Changing a nanobody against a Bacillus cytotoxicus DUF2712 protein

The starting design is a 115-residue nanobody that sits against the strands and neighbouring loops of its target, a DUF2712 domain-containing protein from Bacillus cytotoxicus. All structures and outcomes here are computed, and none is confirmed by experiment.

Target sequence: MSLKKKFYAGVLTTAMVATAAVPALANNHGDTYFNFSFGSGGGASYTDARQKNDDSSGYVKIGGFYGNVLNAQVRIVGGNYAHVKAEEPNLSTSDVGRGIYLSNYVKESGLNSARLKVSTGKSLDGGGVYGVWSPDSI

Starting design: QVQLQESGGGLVQPGGSLRLSCAASGSIANYFWVGWYRQPPGKQREWVATITKDGKLSYADSVKGRFAISRDNAKNTVYLQMNDLKPEDTAVYYCNAGRPRSDSWGQGTQVTVSS

A model of the two together, with the target as the first chain:
């Protein structure tokens, strides 16, 4: 029965990797730095998940854009990448340095963790955006 | 909250250069970036340049290739080298240290580019 032993070991390893994605975090109105690069085609990038302790708004502040990326859409998503009801403003260079509160329904949707999604459109030669974010504003 | 003080502004002719300095009264290690903004006459304040704590540089399109931001971590000082100045660069220039909920701002230094 060595075949079942080998199969179970392989399956167990794969299943454990899939189930360990959500870390437990203690305090989540402090801010976390992000810096995302995008190619010329744009796309979306997500932060690591952070625990969401209450139903308060998320928060983002853009520190800068670089290259030919001049704006980005931002939204709070569930830690499982679920696109719950949420604001998704388009922020530009005129928003650099301004704190933005992001309404979302992550906690109300029964989720206990959140990510910041940052997305851009096409640009000549690409670029990026950096800032800080928090899943809870309180 | 650190105190920020700008210096190095003045009157300069088009094509000229100025170097702005921003001295912090204490550690800015809790700040993810520091940078420069400016407020042209009769306009809203606009972003100019930012440098992150890990050294990433960012510039507004209107100043790319003409301005250079740098920092000296040992002196808690940020610099803005401004070359090939144009009349549209006329503004009060403000130093900023970015933090999560409340920014620190300097009092501003006037830069006037006039023939």
């Amino acid at each position: 029965m060595s075949l079942k032993k080998k199969f179970y070991a392989g399956v167990l390893t794969t299943a454990m990797v899939a189930t360990a994605a959500v870390p437990a975090l203690a305090n989540n109105h402090g801010d976390t730095y992000f810096n995302f690069s995008f190619g010329s085609g744009g796309g979306a990038s997500y932060t690591d998940a952070r625990q969401k302790n209450d139903d308060s708004s998320g928060y983002v502040k853009i520190g800068g854009f670089y290259g030919n990326v001049l704006n980005a859409q931002v939204r709070i998503v569930g830690g499982n990448y679920a696109h719950v009801k949420a604001e998704e403003p388009n922020l530009s260079t005129s928003d650099v340095g301004r704190g933005i509160y992001l309404s979302n329904y992550v906690k109300e949707s029964g989720l206990n963790s959140a990510r910041l999604k940052v997305s851009t459109g096409k640009s000549l030669d690409g670029g990026g955006v950096y800032g800080v974010w928090s899943p809870d504003s309180i | 909250q650190v105190q920020l003080q700008e210096s190095g502004g003045g009157l300069v002719q088009p094509g000229g250069s100025l170097r702005l300095s921003c001295a912090a009264s204490g550690s800015i290690a809790n700040y993810f970036w520091v940078g420069w903004y400016r407020q042209p006459p009769g306009k809203q304040r606009e972003w100019v340049a930012t440098i992150t704590k890990d050294g990433k540089l960012s510039y507004a399109d209107s100043v790319k290739g003409r301005f250079a931001i740098s920092r000296d971590n040992a002196k808690n000082t940020v610099y803005l080298q401004m070359n090939d100045l144009k009349p549209e660069d006329t503004a009060v220039y403000y130093c900023n240290a970015g933090r999560p909920r409340s920014d620190s701002w300097g009092q501003g230094t006037q830069v006037t580019v006039s023939s």

Residues are numbered sequentially along each chain, not by an antibody scheme. The binder's F32 and W33 in CDR1 cover a patch that includes target Y33 and V132, while framework W47 rests on target G64, T93 and V96. CDR2 gathers around target Y130. In CDR3, R101 and D103 form salt bridges with target D31 and K61, respectively. Each variant is made from the working design, the best so far, and compared with it.

1. What is the expected effect on binding of K53->F, in CDR2? Result: Likely improved. The lysine has no lasting contact, whereas phenylalanine packs against target P23 and Y33. Proline and tyrosine rings are good partners for an aromatic side chain, which probably outweighs losing the salt bridge from binder D103 to target K61. The change is carried forward.

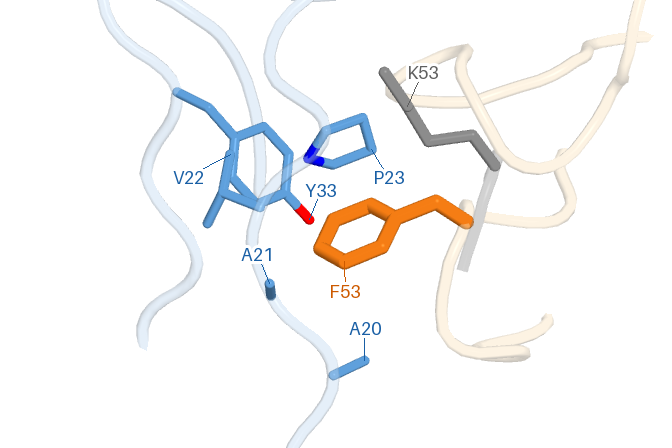
K53->F near target P23 and Y33, with the old side chain gray, the new one orange and target residues blue. Here and below, any dashes link polar atoms that lie close in one sampled model; the text goes by what most predictions agree on, which may be fewer bonds.

2. Would F32->I, in CDR1, make a stronger or a weaker candidate? Result: Neither; predicted binding is equivalent. Isoleucine keeps the contact with target Y33 but loses V132, and binder W33 also loses target Y33. Meanwhile, the D103 salt bridge returns and binder K64 hydrogen-bonds to the backbone of target G67, perhaps offsetting the thinner packing. F32 stays.

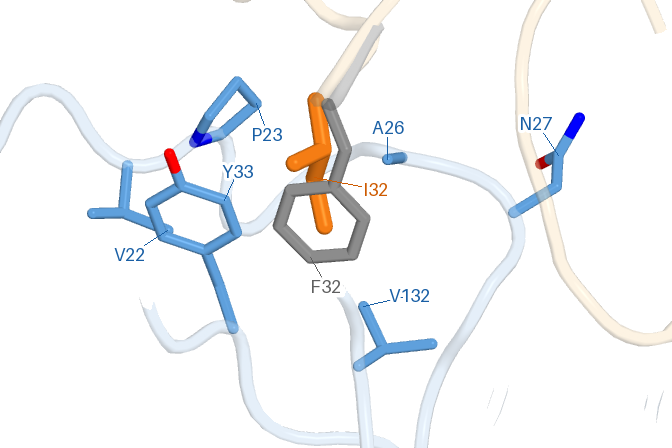
F32->I with target P23, Y33 and V132.

3. Does F53->M, in CDR2, retain, exceed or fall short of the working design's binding? Result: It is predicted to fall far short. Phenylalanine lies against target P23 and Y33, but with methionine no reliable binding position emerges. A flexible chain may replace a flat ring poorly, although that cannot be the whole explanation, since the starting design docks with lysine here. F53 stays.

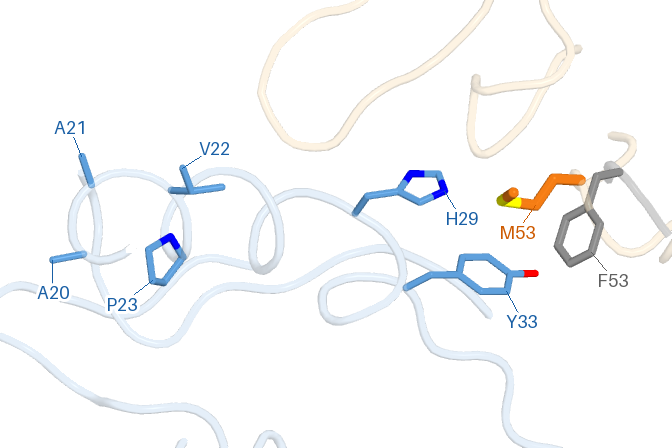
F53->M with target A21, V22, P23 and Y33.

4. How is R101->M, in CDR3, expected to affect binding? Result: Likely comparable. Arginine pairs with target D31, hydrogen-bonds to the S137 backbone and packs against Y59. Methionine keeps only the Y59 contact, the binder shifts, and its P100 leaves target V132. This suggests that the charge is dispensable when a long side chain still reaches the tyrosine. R101 stays.

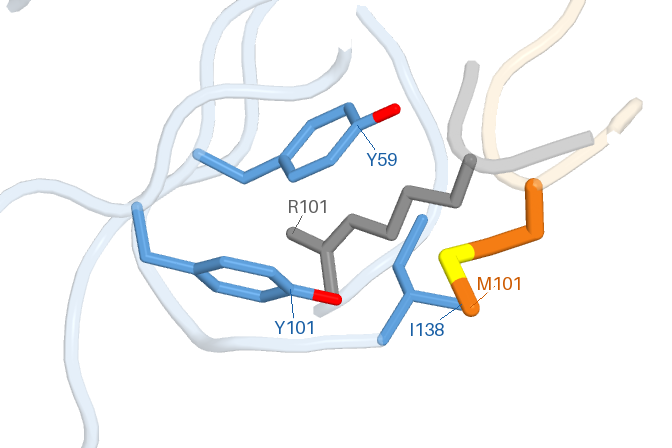
R101->M with target Y59, Y101 and I138, the old binder laid onto the new pose.

5. Is R99->L, in CDR3, a stronger or a weaker candidate? Result: Neither, by prediction. Arginine only grazes target L25 and K61. Leucine hydrogen-bonds to K61 through its backbone, which needs no particular side chain, so the arginine seems to contribute little. R99 stays.

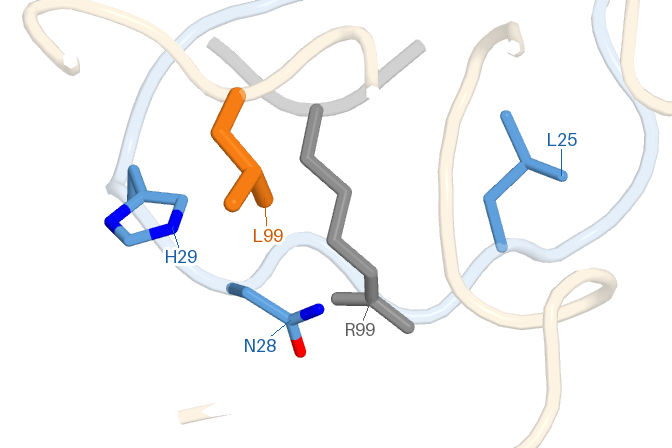
R99->L with target L25, N28 and H29.

6. Does L57->F, in CDR2, match, exceed or fall short of the working design? Result: Its predicted binding falls short. Both side chains merely brush target Y66, so the larger ring gains no real packing. The contacts do not explain the decline. L57 stays.

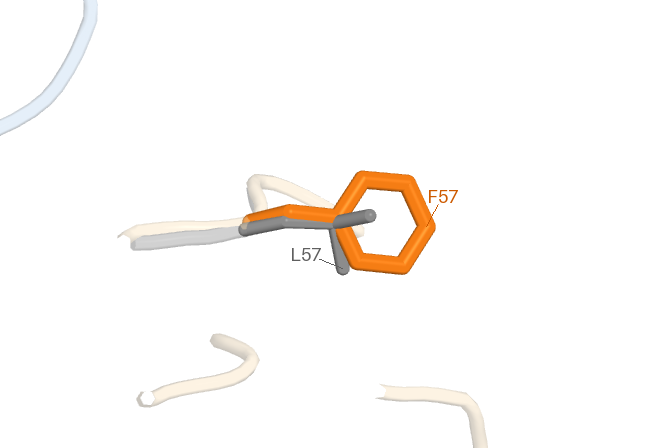
L57->F, with no target residue close enough to be drawn.

7. What binding outcome is expected for S58->P, in CDR2? Result: Likely severely impaired, and the binder has no dependable placement. Serine hydrogen-bonds to the backbone of target F65 and to Y130, against which it also packs. Proline constrains the backbone and adds a ring, which may not fit so close to the target. S58 stays.

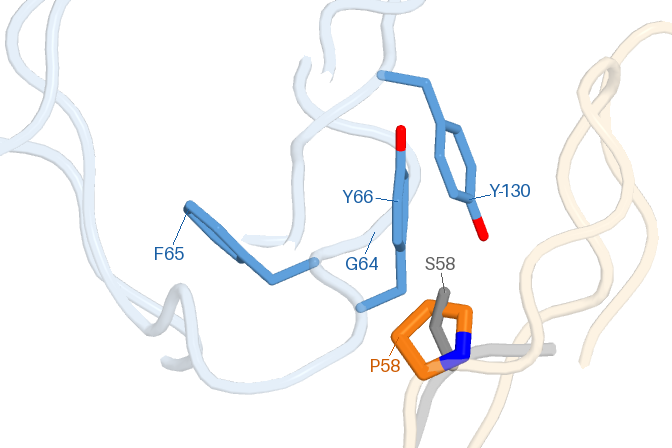
S58->P with target G64, F65, Y66 and Y130, the variant laid onto the earlier pose.

8. Would Y31->K, in CDR1, strengthen or weaken the candidate? Result: Neither; the prediction is about level. Neither tyrosine nor lysine holds a contact with the target, which likely explains why trading a ring for a charge matters so little. Y31 stays.

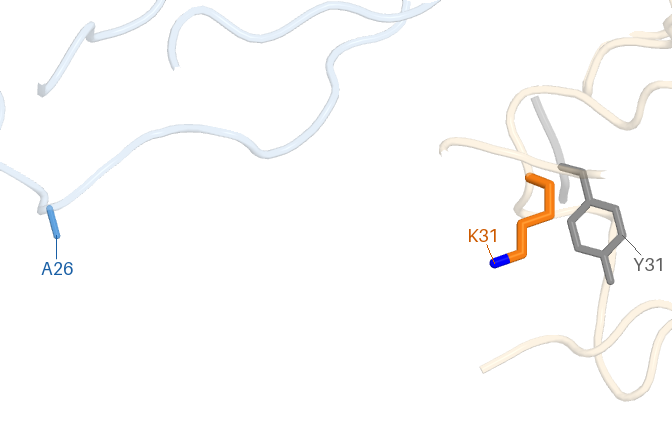
Y31->K near target A26.

9. Does F53->I/D54->S/R101->L, spanning CDR2 and CDR3, retain, exceed or fall short of the working design's binding? Result: It falls far short in the prediction, with no trustworthy docked arrangement. The changes remove the binder's ring from target P23 and Y33, and its arginine from D31, Y59 and S137; binder D54 has no stable contact to lose. Variant 3 makes position 53 a suspect, but the three effects cannot be separated. None is kept.

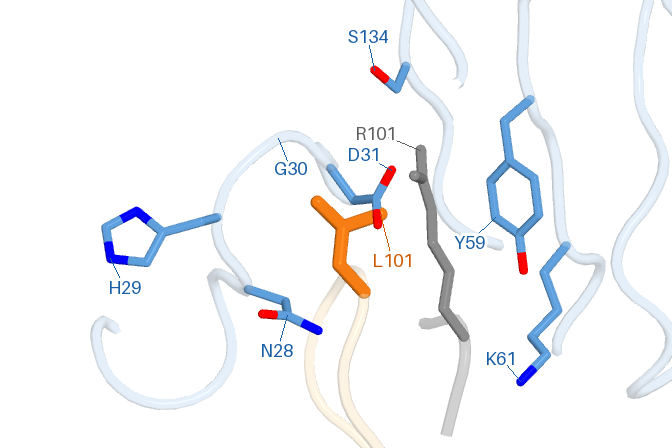
R101->L with target D31, Y59, K61 and S134, the variant laid onto the earlier pose.

10. What is the expected outcome of R101->V, in CDR3? Result: Binding is likely impaired. Like methionine, valine gives up the bonds to target D31 and S137, but it also scarcely reaches Y59. The comparison suggests that a short, branched side chain loses packing that matters here. R101 stays.

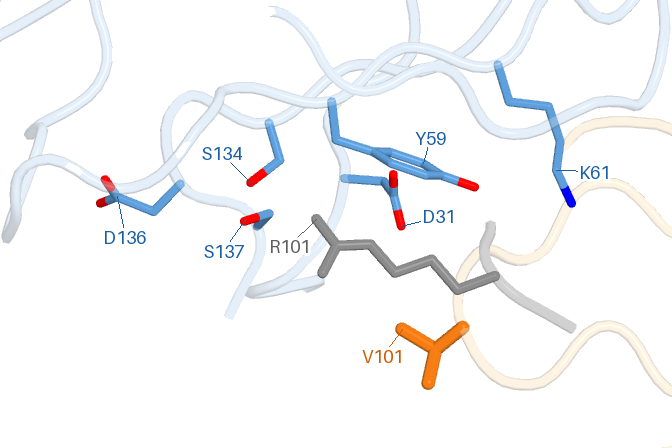
R101->V with target D31, Y59, K61 and S137.

11. Would W33->V, in CDR1, be a stronger or a weaker candidate? Result: Much weaker, as modelled, and its position on the target is uncertain. Tryptophan spans target Y33, G63, Y130, G131 and V132. Glycines leave a flat surface that a broad ring can cover, and valine is probably too small to do so. The binder keeps W33.

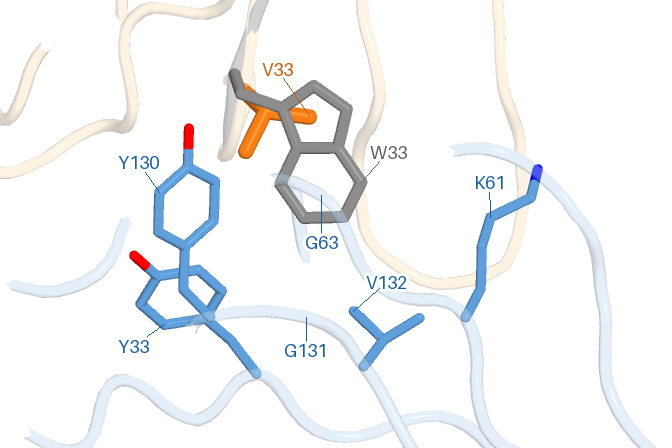
W33->V with target Y33, G63, Y130, G131 and V132, the variant laid onto the earlier pose.

12. Does D54->N, in CDR2, retain, exceed or fall short of the working design's binding? Result: It is predicted to retain it. Neither residue engages the target consistently, so the charge appears unimportant. Elsewhere, binder Y37 gains contact with target V96 while binder P100 loses target V132. D54 stays.

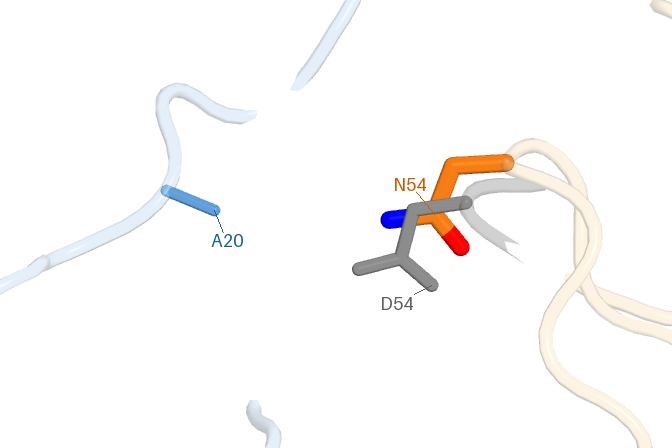
D54->N near target A20.

13. How is binding expected to respond to S58->N, in CDR2? Result: Likely greatly impaired, with no convincing fit to the target. Asparagine can form hydrogen bonds, as serine does with target F65 and Y130, but it is larger. Together with the proline variant, this suggests that space here is tight. S58 stays.

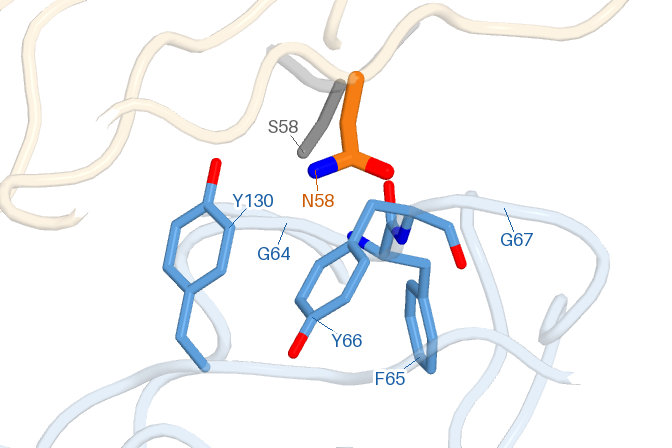
S58->N with target G64, F65, Y66 and Y130, the variant laid onto the earlier pose.

14. Is S102->E, in CDR3, a stronger or a weaker candidate? Result: Neither; computed binding is similar. Glutamate could in principle pair with target K61, but like serine it only skims that residue. The bonds from binder D103 to target K61 and binder K64 to target G67 reappear without a clear benefit. S102 stays.

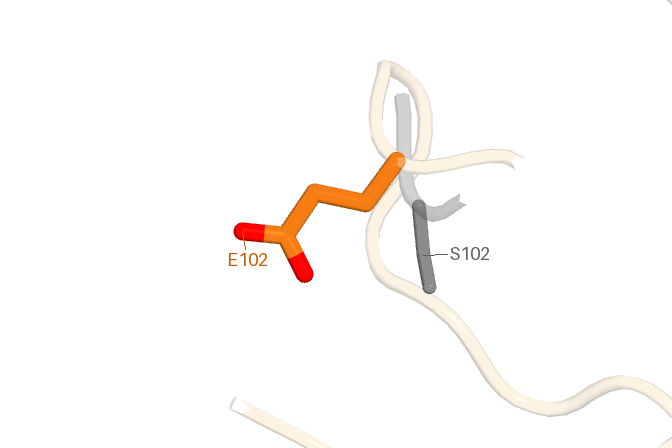
S102->E, with no target residue close enough to be drawn.

15. Does P100->N, in CDR3, match, exceed or fall short of the working design? Result: Its predicted binding exceeds it. Proline packs against target D31 and V132. Asparagine keeps D31, loses V132 and adds a hydrogen bond from its own backbone to K61. Binder R101 gains backbone bonds to target D31 and K61, and binder T50 trades packing on target Y130 for a hydrogen bond. Removing proline's constraint plausibly lets the loop settle against these polar partners. The change is carried forward.

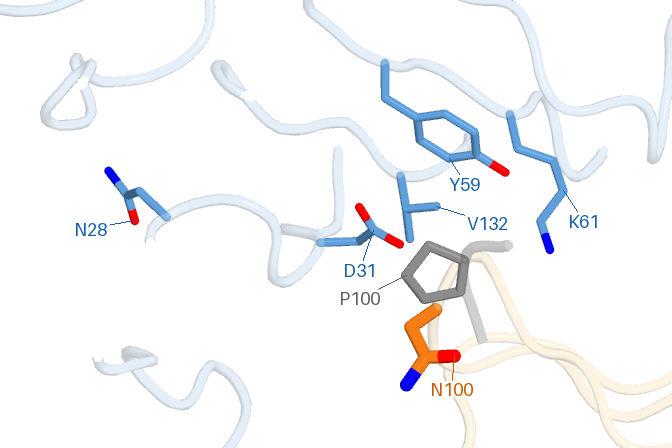
P100->N with target D31, Y59, K61 and V132.

16. What binding outcome is expected for G55->F/K56->T/S58->A, all in CDR2? Result: Likely improved. Position 55 has no persistent contact before or after. Threonine 56 keeps lysine's contact with target Y66 and adds Y130. Alanine 58 gives up serine's hydrogen bonds but packs against target G64, Y66 and Y130, and binder T50 gains a backbone bond to Y130. Compact side chains may nest better against these tyrosines, though no single change can be credited. All three are carried forward.

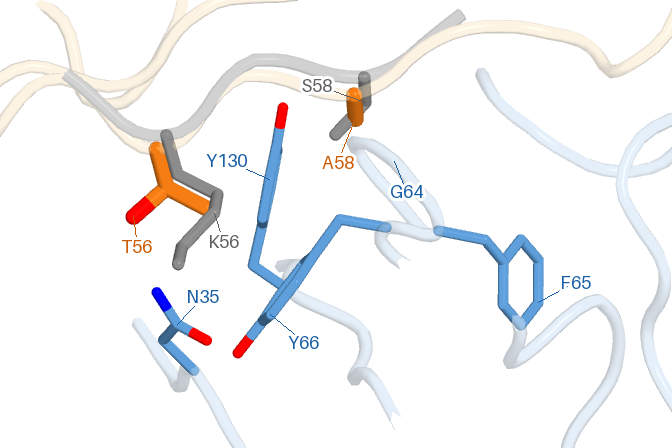
K56->T/S58->A with target G64, F65, Y66 and Y130.

17. Would R101->H, in CDR3, be a stronger or a weaker candidate? Result: Neither; it is predicted to be equivalent. Histidine preserves the backbone bonds to target D31 and K61 and the packing on Y59. A hydrogen bond replaces the D31 salt bridge, and the bonds to target S134 and S137 disappear. Binder F32 and F53 also lose target P23 and A21, respectively. Again, reaching Y59 seems to matter more than charge. R101 stays.

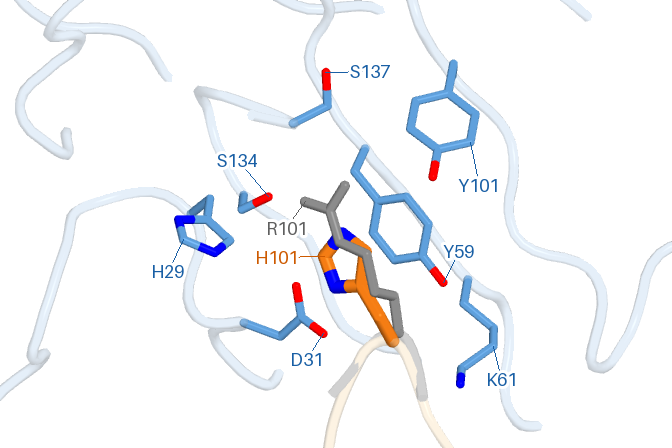
R101->H with target D31, Y59, K61, S134 and S137.

The best design is variant 16, carrying K53->F/G55->F/K56->T/S58->A/P100->N. Its predicted binding is far better than that of the starting design, and its interface is modelled with confidence.

Final design: QVQLQESGGGLVQPGGSLRLSCAASGSIANYFWVGWYRQPPGKQREWVATITFDFTLAYADSVKGRFAISRDNAKNTVYLQMNDLKPEDTAVYYCNAGRNRSDSWGQGTQVTVSS

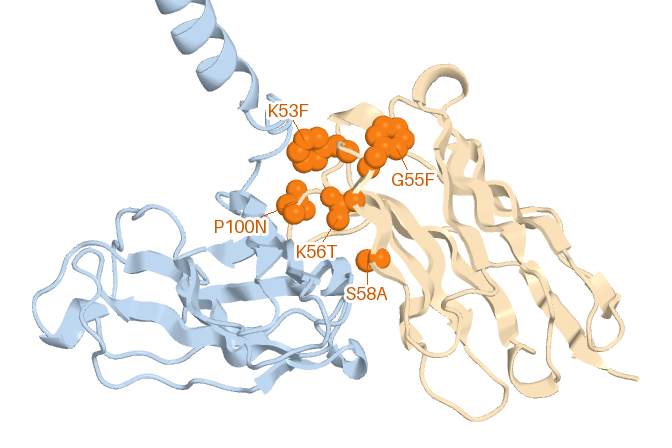
The final complex, with the target pale blue, the binder pale orange and side chains that differ from the start as orange spheres.

For this target, the predictions favor aromatic rings at two binder positions: tryptophan 33 over the flat patch around target G63 and G131, and phenylalanine 53 against target A21, V22, P23 and Y33. Binder F32 and W47 extend this packing, with isoleucine tolerated at 32. Beside target Y66 and Y130, they favor a very small residue at binder position 58, either serine or, alongside F55 and T56, alanine. In CDR3, they favor asparagine over proline at 100, with backbone hydrogen bonds to target D31 and K61, and a side chain at 101 that reaches target Y59, such as arginine, methionine or histidine.

The changes tried at binder positions 31, 54, 99 and 102 make little predicted difference. The predictions argue against valine at 33 or 101, methionine at 53, phenylalanine at 57, and proline or asparagine at 58.